The target is a DUF2284 domain-containing protein from Tissierellia bacterium.

Target sequence: MFVFRLIPIKTLIDASYEPLRVLGYCKSCPNYNRNYSCPDHAFSTEHYLNRFEYALIVKHSLMLPQGLLQADFFLSSRRRIDPLLMKLENHFQAEALLPGCCHNCHTDCSKLTFEDCCHPELRRYSLESLGIDINKMLQAFFAVPLQFLDDRITLVYGFLLHKMPPASIQAQLESELKSIDC

Starting binder sequence: GILELLKEILKRVEKTPQPEEEKKELRELIEEYEKSGSESSLKKIKKFFNKMGYAGLALYDELDVAIRKKNQ

Computed backbone of the complex, before any changes:
Amino acid sequence: MFVFRLIPIKTLIDASYEPLRVLGYCKSCPNYNRNYSCPDHAFSTEHYLNRFEYALIVKHSLMLPQGLLQADFFLSSRRRIDPLLMKLENHFQAEALLPGCCHNCHTDCSKLTFEDCCHPELRRYSLESLGIDINKMLQAFFAVPLQFLDDRITLVYGFLLHKMPPASIQAQLESELKSIDC
Amino acid sequence: GILELLKEILKRVEKTPQPEEEKKELRELIEEYEKSGSESSLKKIKKFFNKMGYAGLALYDELDVAIRKKNQ
Repeated sequence: MFVFRLIPIKTLIDASYEPLRVLGYCKSCPNYNRNYSCPDHAFSTEHYLNRFEYALIVKHSLMLPQGLLQADFFLSSRRRIDPLLMKLENHFQAEALLPGCCHNCHTDCSKLTFEDCCHPELRRYSLESLGIDINKMLQAFFAVPLQFLDDRITLVYGFLLHKMPPASIQAQLESELKSIDC
Repeated sequence: GILELLKEILKRVEKTPQPEEEKKELRELIEEYEKSGSESSLKKIKKFFNKMGYAGLALYDELDVAIRKKNQ
């Protein structure tokens, strides 16, 4: 099930940009500081966001198969979603917002060996990585909190857009997403 | 075990710049579990991780693994 929201970047920031709070949450994670797409960044995330005019955000709910951990199913679902988002960038004239840390290298991130990012042209960020408090964002624009449920997972991803997209963008994206769920 | 994991998670959380009210909430939830050992107190801790967004999913998952091991 997909729910789409097209949100002006200024509105997204006003409602949900909480970089210090989000950095605090990230620091308690055992995966903190293991990927170049994760905070703390060498650039201003507010300035990065303000390079764009809109965010097209997808809230994607999937039934969690019995016996799977949420993080495992989250990652396996991303194996189809992430490449589709990257593929559609040129068509939508957009930058992908990933559901989580950048996995576009197909190997462990070079940050683990204290080397520069091997493929900066493929590095993409999540809303959370860019300082967006996902709970505030979901409450403001989708009228629900983030929930880790026993029977389903929720992924949040989409695109940062340089200008107002055509009205058909949502239907096109939904069609592409449905084609990989099977 | 589960309590040992929760105390380690609390140490990590307490070192971050998260709001002090959230740190206090987590501490109190873990104390409730320490006293009761109940499944309901564990569910409250799992729900607390929702406040931390997707960064909290890793913590939720660690706890879920520990719970599954105890039940086997």

Every structure and outcome below is a computed prediction, and none was measured in an assay.

## Variant 1: N50E

Once N50E was made, the predicted interaction with the target was strengthened. In the binder's third helix, N50 had packed against target F148 and hydrogen-bonded to its backbone, while its own backbone bonded to target N135. Glutamate kept all of this and also reached target Q147, so its extra length probably suited this loop. The variant became the running best.

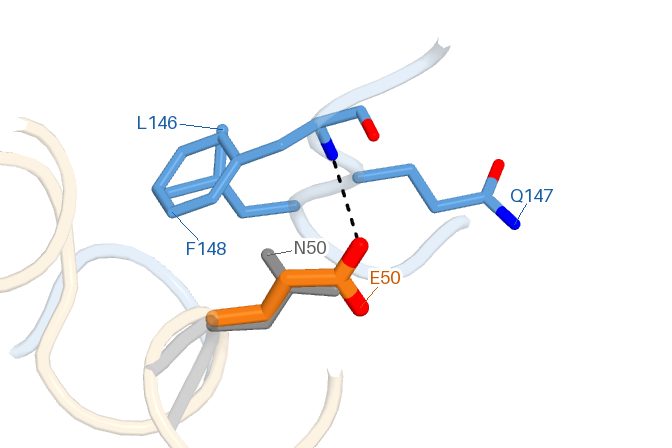
N50E beside target L146, Q147 and F148, with the old side chain in gray, the new one in orange and target residues in blue. Dashes in these pictures mark polar contacts in a single prediction; the text counts only contacts that most of the models share.

## Variant 2: R12D, E22M, F49S, Y54L

The verdict on R12D, E22M, F49S and Y54L was strongly detrimental to predicted binding, and the binder could not be placed reliably. R12 and F49 had only grazed the target. E22, in the second helix, had formed a salt bridge with target R21 and a hydrogen bond with Y25. Y54, in the fourth, had nestled among target F74, E128, I134, L146, T154 and V156. Methionine has no charge and leucine no ring or hydroxyl, so either swap could have removed an anchor.

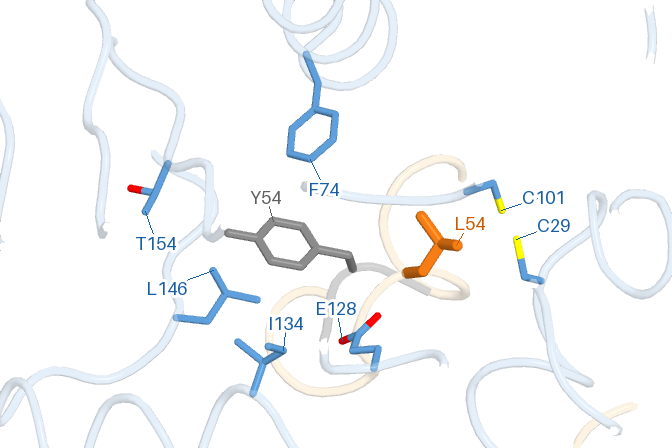
Y54L laid onto the earlier pose, near target F74, E128, I134, L146 and T154.

## Variant 3: G53F

With G53F, the binder fell far short of the running best in the prediction. The loop glycine had made little contact, whereas phenylalanine pressed against target E128, I134, L146 and V156, all partners of the binder's Y54. Y54 lost its packing on I134 and its backbone bond to E128. The new ring apparently competed for an occupied pocket, and the loop may also have needed glycine's flexibility.

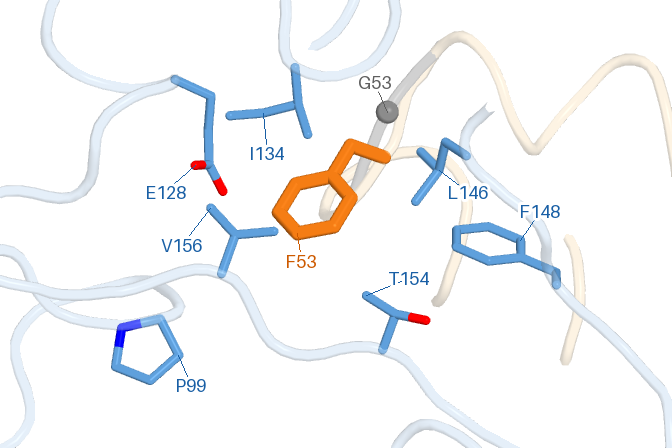
G53F among target E128, I134, L146, F148 and V156.

## Variant 4: Y60I, D61N, E62Q

Y60I, D61N and E62Q, all in the fourth helix, left the modelled interaction about as strong as in the running best. I60 still lay against target F148 but could not make tyrosine's hydrogen bond to its backbone. N61 kept touching target A71 but lost the bond to it and the contact with Q70, while Q62 settled against target P30. Gains and losses may have cancelled.

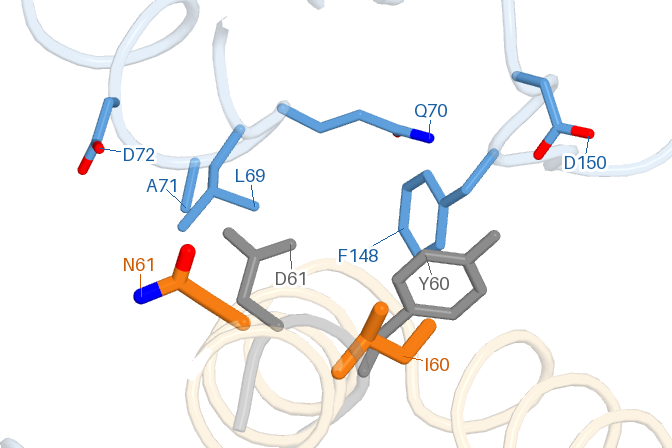
D61N and Y60I near target L69, Q70, A71 and F148.

## Variant 5: E22P

E22P was judged severely detrimental to predicted binding, with no dependable placement on the target. Proline can supply neither the salt bridge to target R21 nor the hydrogen bond to Y25. It also lacks the backbone NH that helices use, so this lone swap could have cost both contacts and local shape.

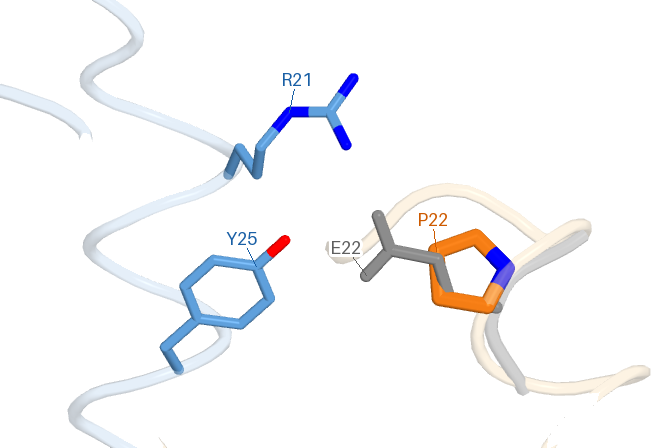
E22P laid onto the earlier pose, beside target R21 and Y25.

## Variant 6: R12T, E22F, R68L

Carrying R12T, E22F and R68L, the binder was predicted to perform far below the running best, and its position was uncertain. R12, in the first helix, had brushed target S28, C29 and P30, and R68, in the fourth, had bonded to the backbone of target G67. Loss of E22 was again a suspect, since phenylalanine cannot pair with target R21, but the swaps were not separated.

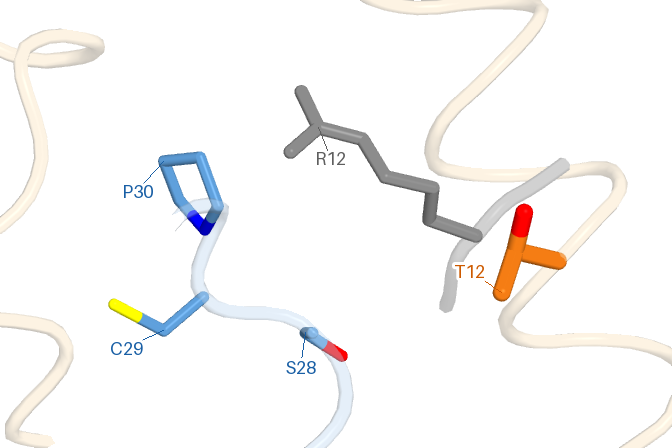
R12T laid onto the earlier pose, near target S28, C29 and P30.

## Variant 7: K51R, Y60F, D64L

After K51R, Y60F and D64L, predicted binding was essentially preserved. R51, in the third helix, stayed as peripheral as the lysine, and L64 gave up a faint contact with target L69. F60 kept its ring against target F148 without the hydrogen bond, while the binder's K46 picked up a bond to that backbone. As in variant 4, the Y60 hydroxyl looked dispensable.

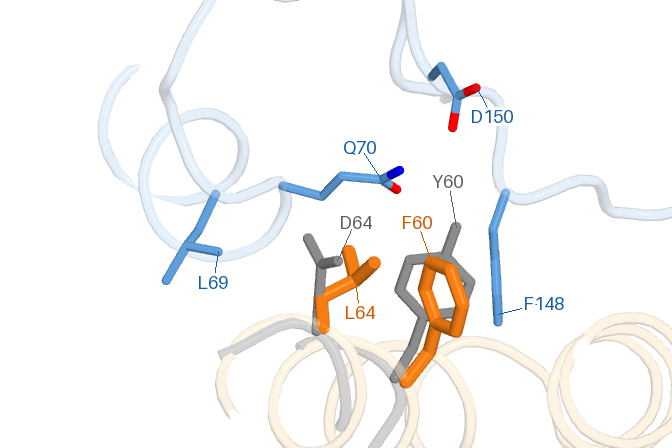
Y60F and D64L near target L69, Q70, F148 and D150.

## Variant 8: D61N, E62Q, K70A

The computed verdict on D61N, E62Q and K70A was beneficial. N61 traded aspartate's hydrogen bond to target A71 and contact with Q70 for packing on L69, while still touching A71. Q62 rested on target P30, as did the binder's D64 on L69. Position 70, near the binder's end, had no lasting contact before or after.

Neutral amides may suit these largely nonpolar partners better than acids. Yet the same pair had only tied when combined with Y60I, so no single swap could be credited. All three were carried forward.

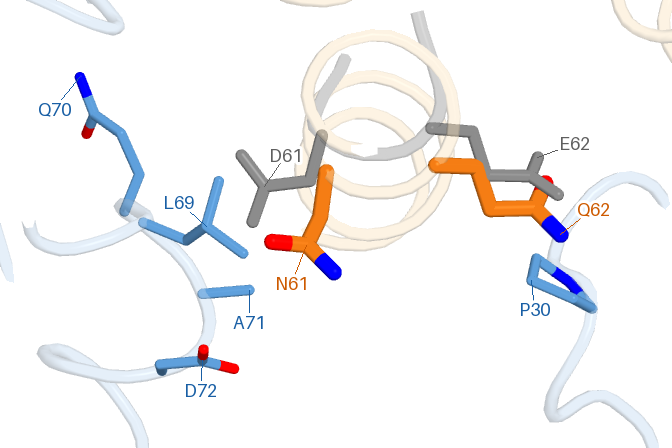
D61N and E62Q beside target P30, L69, Q70 and A71.

## Variant 9: P19Q, L59P, Y60F

With P19Q, L59P and Y60F, the binder badly underperformed the running best in the prediction and had no trustworthy pose. P19, in the loop after the first helix, had leaned on target R21. Y60F had been tolerated earlier. L59 only skimmed target S28 and P30, but a proline there could have kinked the fourth helix, which presents Y54 and L57 to the target.

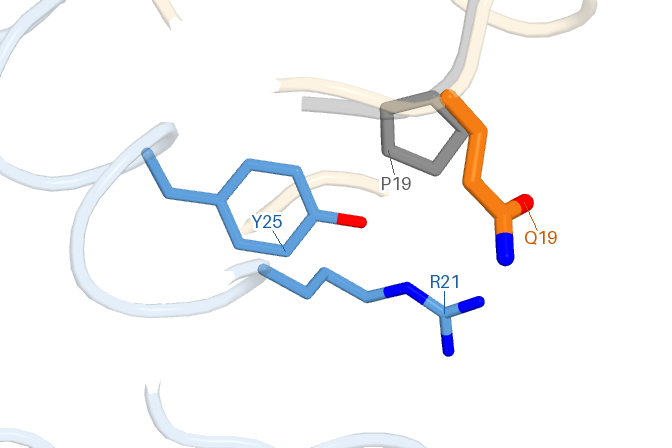
P19Q laid onto the earlier pose, near target R21 and Y25.

## Variant 10: E22I, Y54F, L57H, Y60P

Once E22I, Y54F, L57H and Y60P were made, the predicted interaction was severely undermined, leaving no credible docking. I22 could not hydrogen-bond to target Y25, and F54 lacked the hydroxyl for bonding to the backbone of target T154. H57 put a polar ring where leucine had met target A71, F74 and F148, and P60 threatened the helix. Any of these might have been enough.

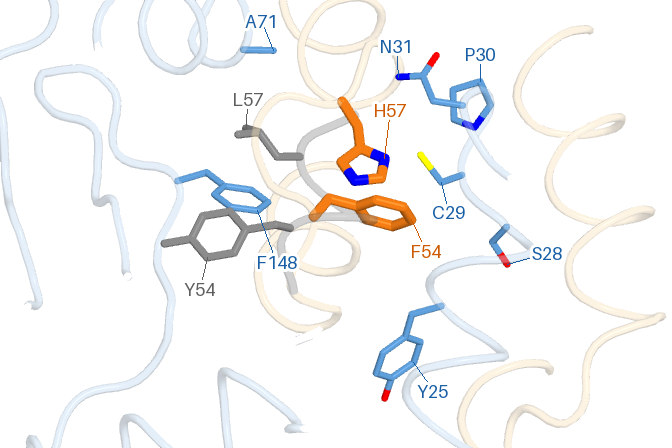
Y54F and L57H laid onto the earlier pose, with target Y25, P30, A71 and F148.

## Variant 11: R12N, V13I, P19Y

R12N, V13I and P19Y came out as detrimental to modelled binding. In the running best, R12 bonded to the backbone of target S28, and the shorter asparagine lost that link. I13 remained marginal. Y19 added bonds to the backbone of target L20 and R21 and packing on G24, but the binder's P17 slipped off G24. The new contacts may not have repaid the loss of arginine's reach and proline's rigidity.

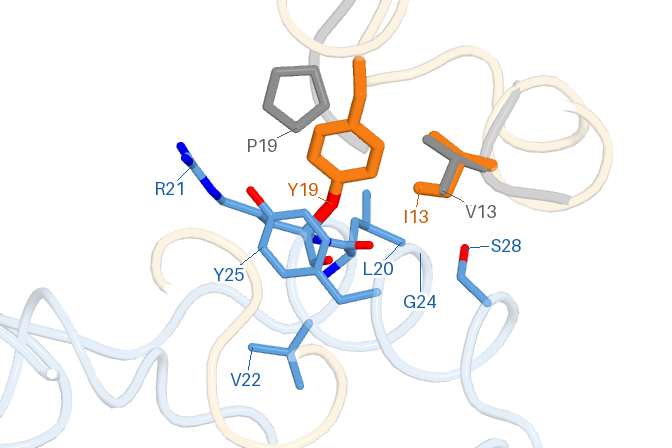
P19Y and V13I near target L20, R21, G24, Y25 and S28.

## Variant 12: K11A, Q18M, K43R, Y60I

With K11A, Q18M, K43R and Y60I, the binder was predicted to outperform the running best. Position 11 stayed clear of the target. In the loop, M18 exchanged glutamine's hydrogen bond to target S28 for packing across G24 as well as Y25, a good match for a flexible, nonpolar side chain. R43, in the third helix, formed a salt bridge with target D150 where lysine had made no stable contact. I60 moved from tyrosine's partners, target Q70 and F148, to L149, which the binder's K46 also reached.

The gain plausibly drew on both regions, though no swap was isolated. All four were carried forward.

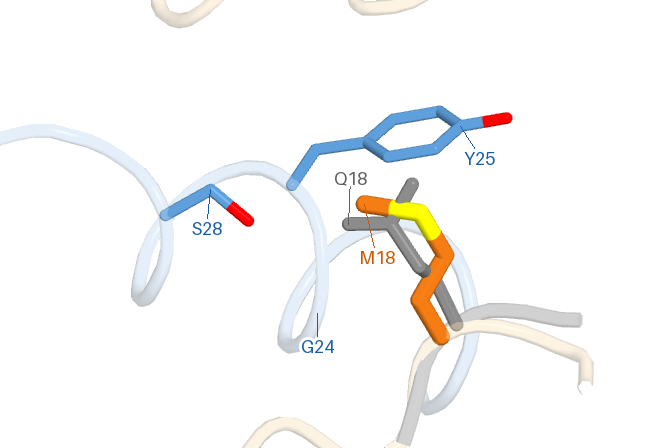
Q18M beside target G24, Y25 and S28.

## Variant 13: K47Q

K47Q left the expected strength of the interaction about where it was. Lysine and glutamine both lay against target L149 from the third helix, suggesting that this contact relied on the side chain's carbon stem more than its charge. The running best kept K47.

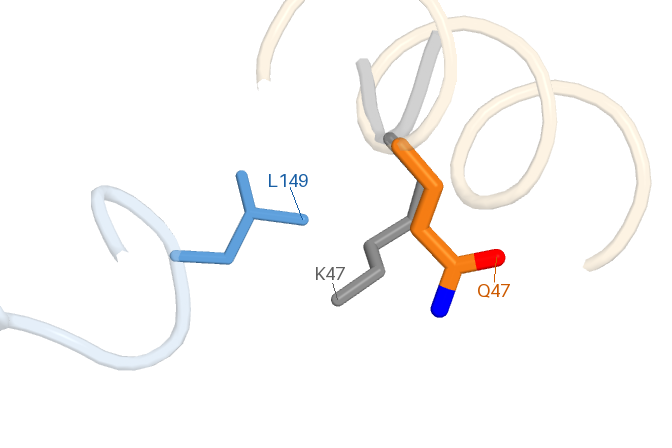
K47Q beside target L149.

## Variant 14: R12H, P19E, R43N, L57Q

The predicted effect of R12H, P19E, R43N and L57Q was detrimental. H12 bonded to the backbone of target K27 instead of S28 and lost P30. E19 formed a salt bridge with target R21, but the binder's E22 lost its own, so one pairing merely replaced another. N43, short and neutral, gave up target D150. Q57 gained a bond to target Q70 but left A71 and put an amide against F74 and F148, probably a poor trade.

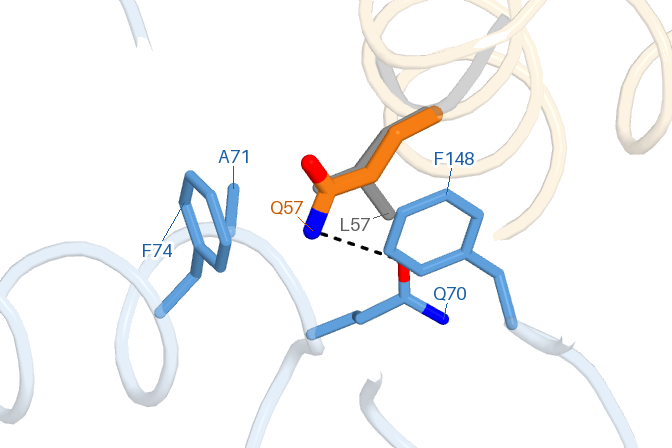
L57Q among target Q70, A71, F74 and F148.

## Variant 15: L59A

With L59A alone, the binder underperformed the running best in the prediction. Leucine had made only glancing contact with target S28 and P30, and alanine made none that held. However, the binder's Y54 lost its packing on target P99 and I134 and its bond to the V156 backbone. L59 may therefore have helped seat the fourth helix.

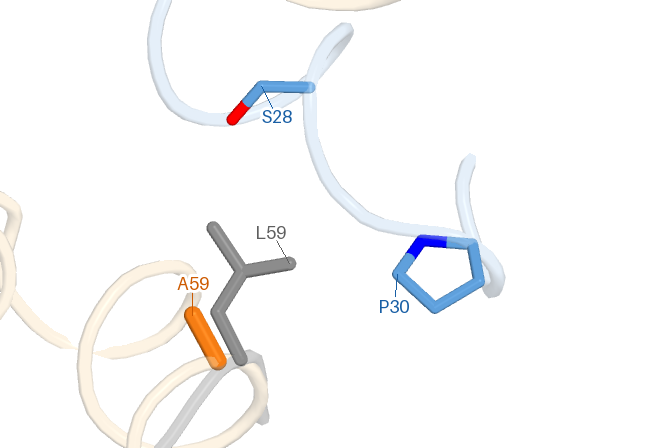
L59A near target S28 and P30.

## Variant 16: K47Y

Once K47Y was made, the modelled interaction was weakened. Tyrosine touched target L149 just as lysine had, while the binder's Y54 lost target I134 and its N61 lost target L69. Since glutamine had been tolerated, a bulky, rigid ring seemed a likelier problem than the missing charge, though the contacts did not show why.

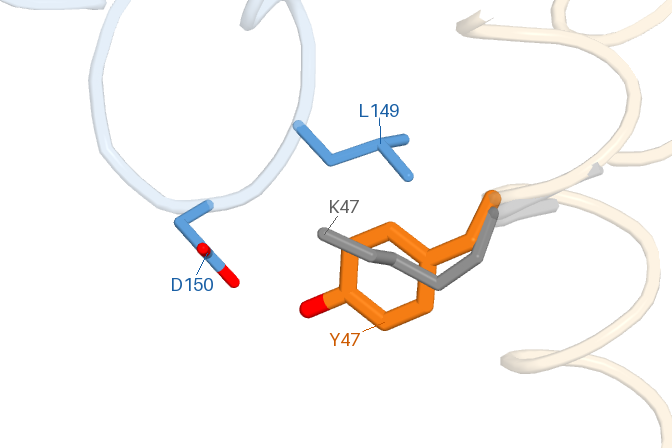
K47Y beside target L149 and D150.

## Variant 17: R68F

R68F proved inconsequential in the prediction. Arginine had bonded to the backbone of target G67 and packed on L69, whereas phenylalanine held no contact, so this end of the fourth helix apparently contributed little. The contacts from Y54 to target I134 and from N61 to target L69 vanished here too, making them a weak explanation for variant 16.

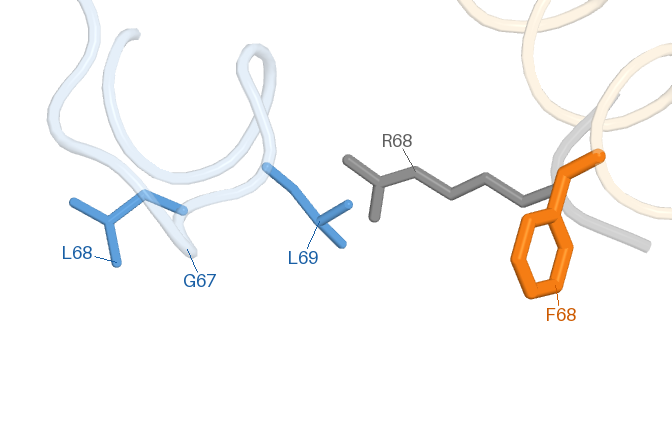
R68F near target G67, L68 and L69.

## Variant 18: M18I, P19K, E50D, K51R

With M18I, P19K, E50D and K51R, the binder was predicted to trail the running best. I18 kept methionine's partners and R51 stayed peripheral. K19 set a positive charge beside target R21, and the E22 salt bridge disappeared. E50 had stretched along target L146 through L149, but the shorter D50 kept only packing on Q147 and a bond to the F148 backbone. The bridge from R43 to target D150 also broke. Repulsion and lost reach probably both mattered.

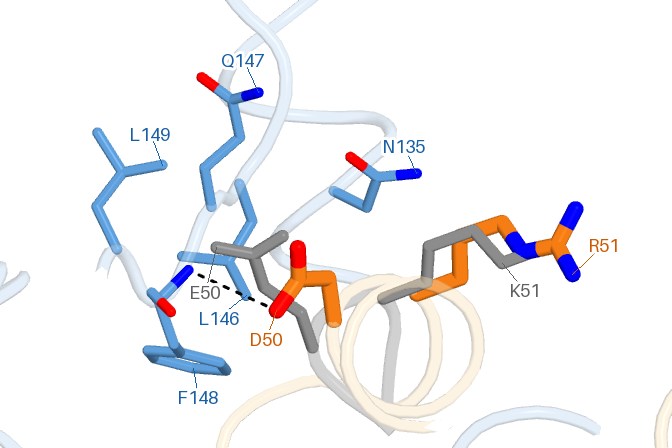
E50D and K51R near target N135 and L146 through L149.

## What the predictions favor

The overall best was variant 12, predicted to bind far better than the start. It carried K11A, Q18M, K43R, N50E, Y60I, D61N, E62Q and K70A.

Final binder sequence: GILELLKEILARVEKTPMPEEEKKELRELIEEYEKSGSESSLRKIKKFFEKMGYAGLALINQLDVAIRKANQ

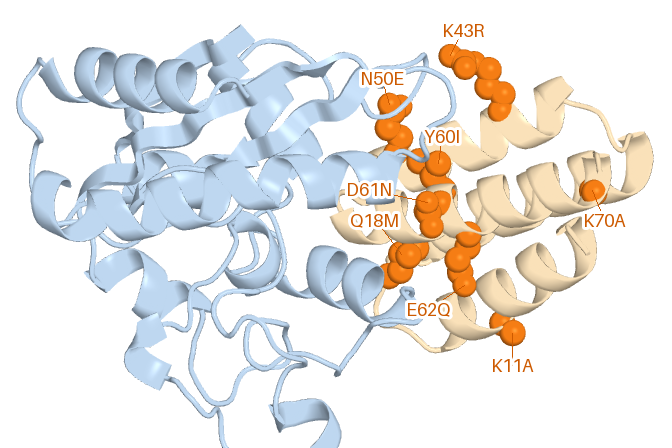
The final complex, with the target in pale blue, the binder in pale orange and side chains that differ from the start as orange spheres.

At the center, the predictions favored the binder's Y54 among target F74, P99, E128, I134 and F148, with nonpolar L57 alongside, a small G53 leaving room, and L59 in support. Y54 and L57 were only changed in combinations, so their importance was inferred.

Along target L146 to D150, they favored a long glutamate at binder position 50, the only swap that helped on its own. The best design added R43 opposite D150 and I60 against L149, and position 47 accepted a flexible lysine or glutamine.

Against the target helix from R21 to S28, they favored the acidic E22, whose replacement always accompanied a large drop, together with P19, a nonpolar M18 and a long R12. Neutral amides at binder positions 61 and 62 fitted near target L69, A71 and P30, while positions 51, 64 and 68 tolerated the changes tried.

The predictions argued against prolines in the contacting helices, aromatic bulk at binder positions 47 and 53, a positive charge facing target R21, and shorter side chains at binder positions 12, 50 and 59.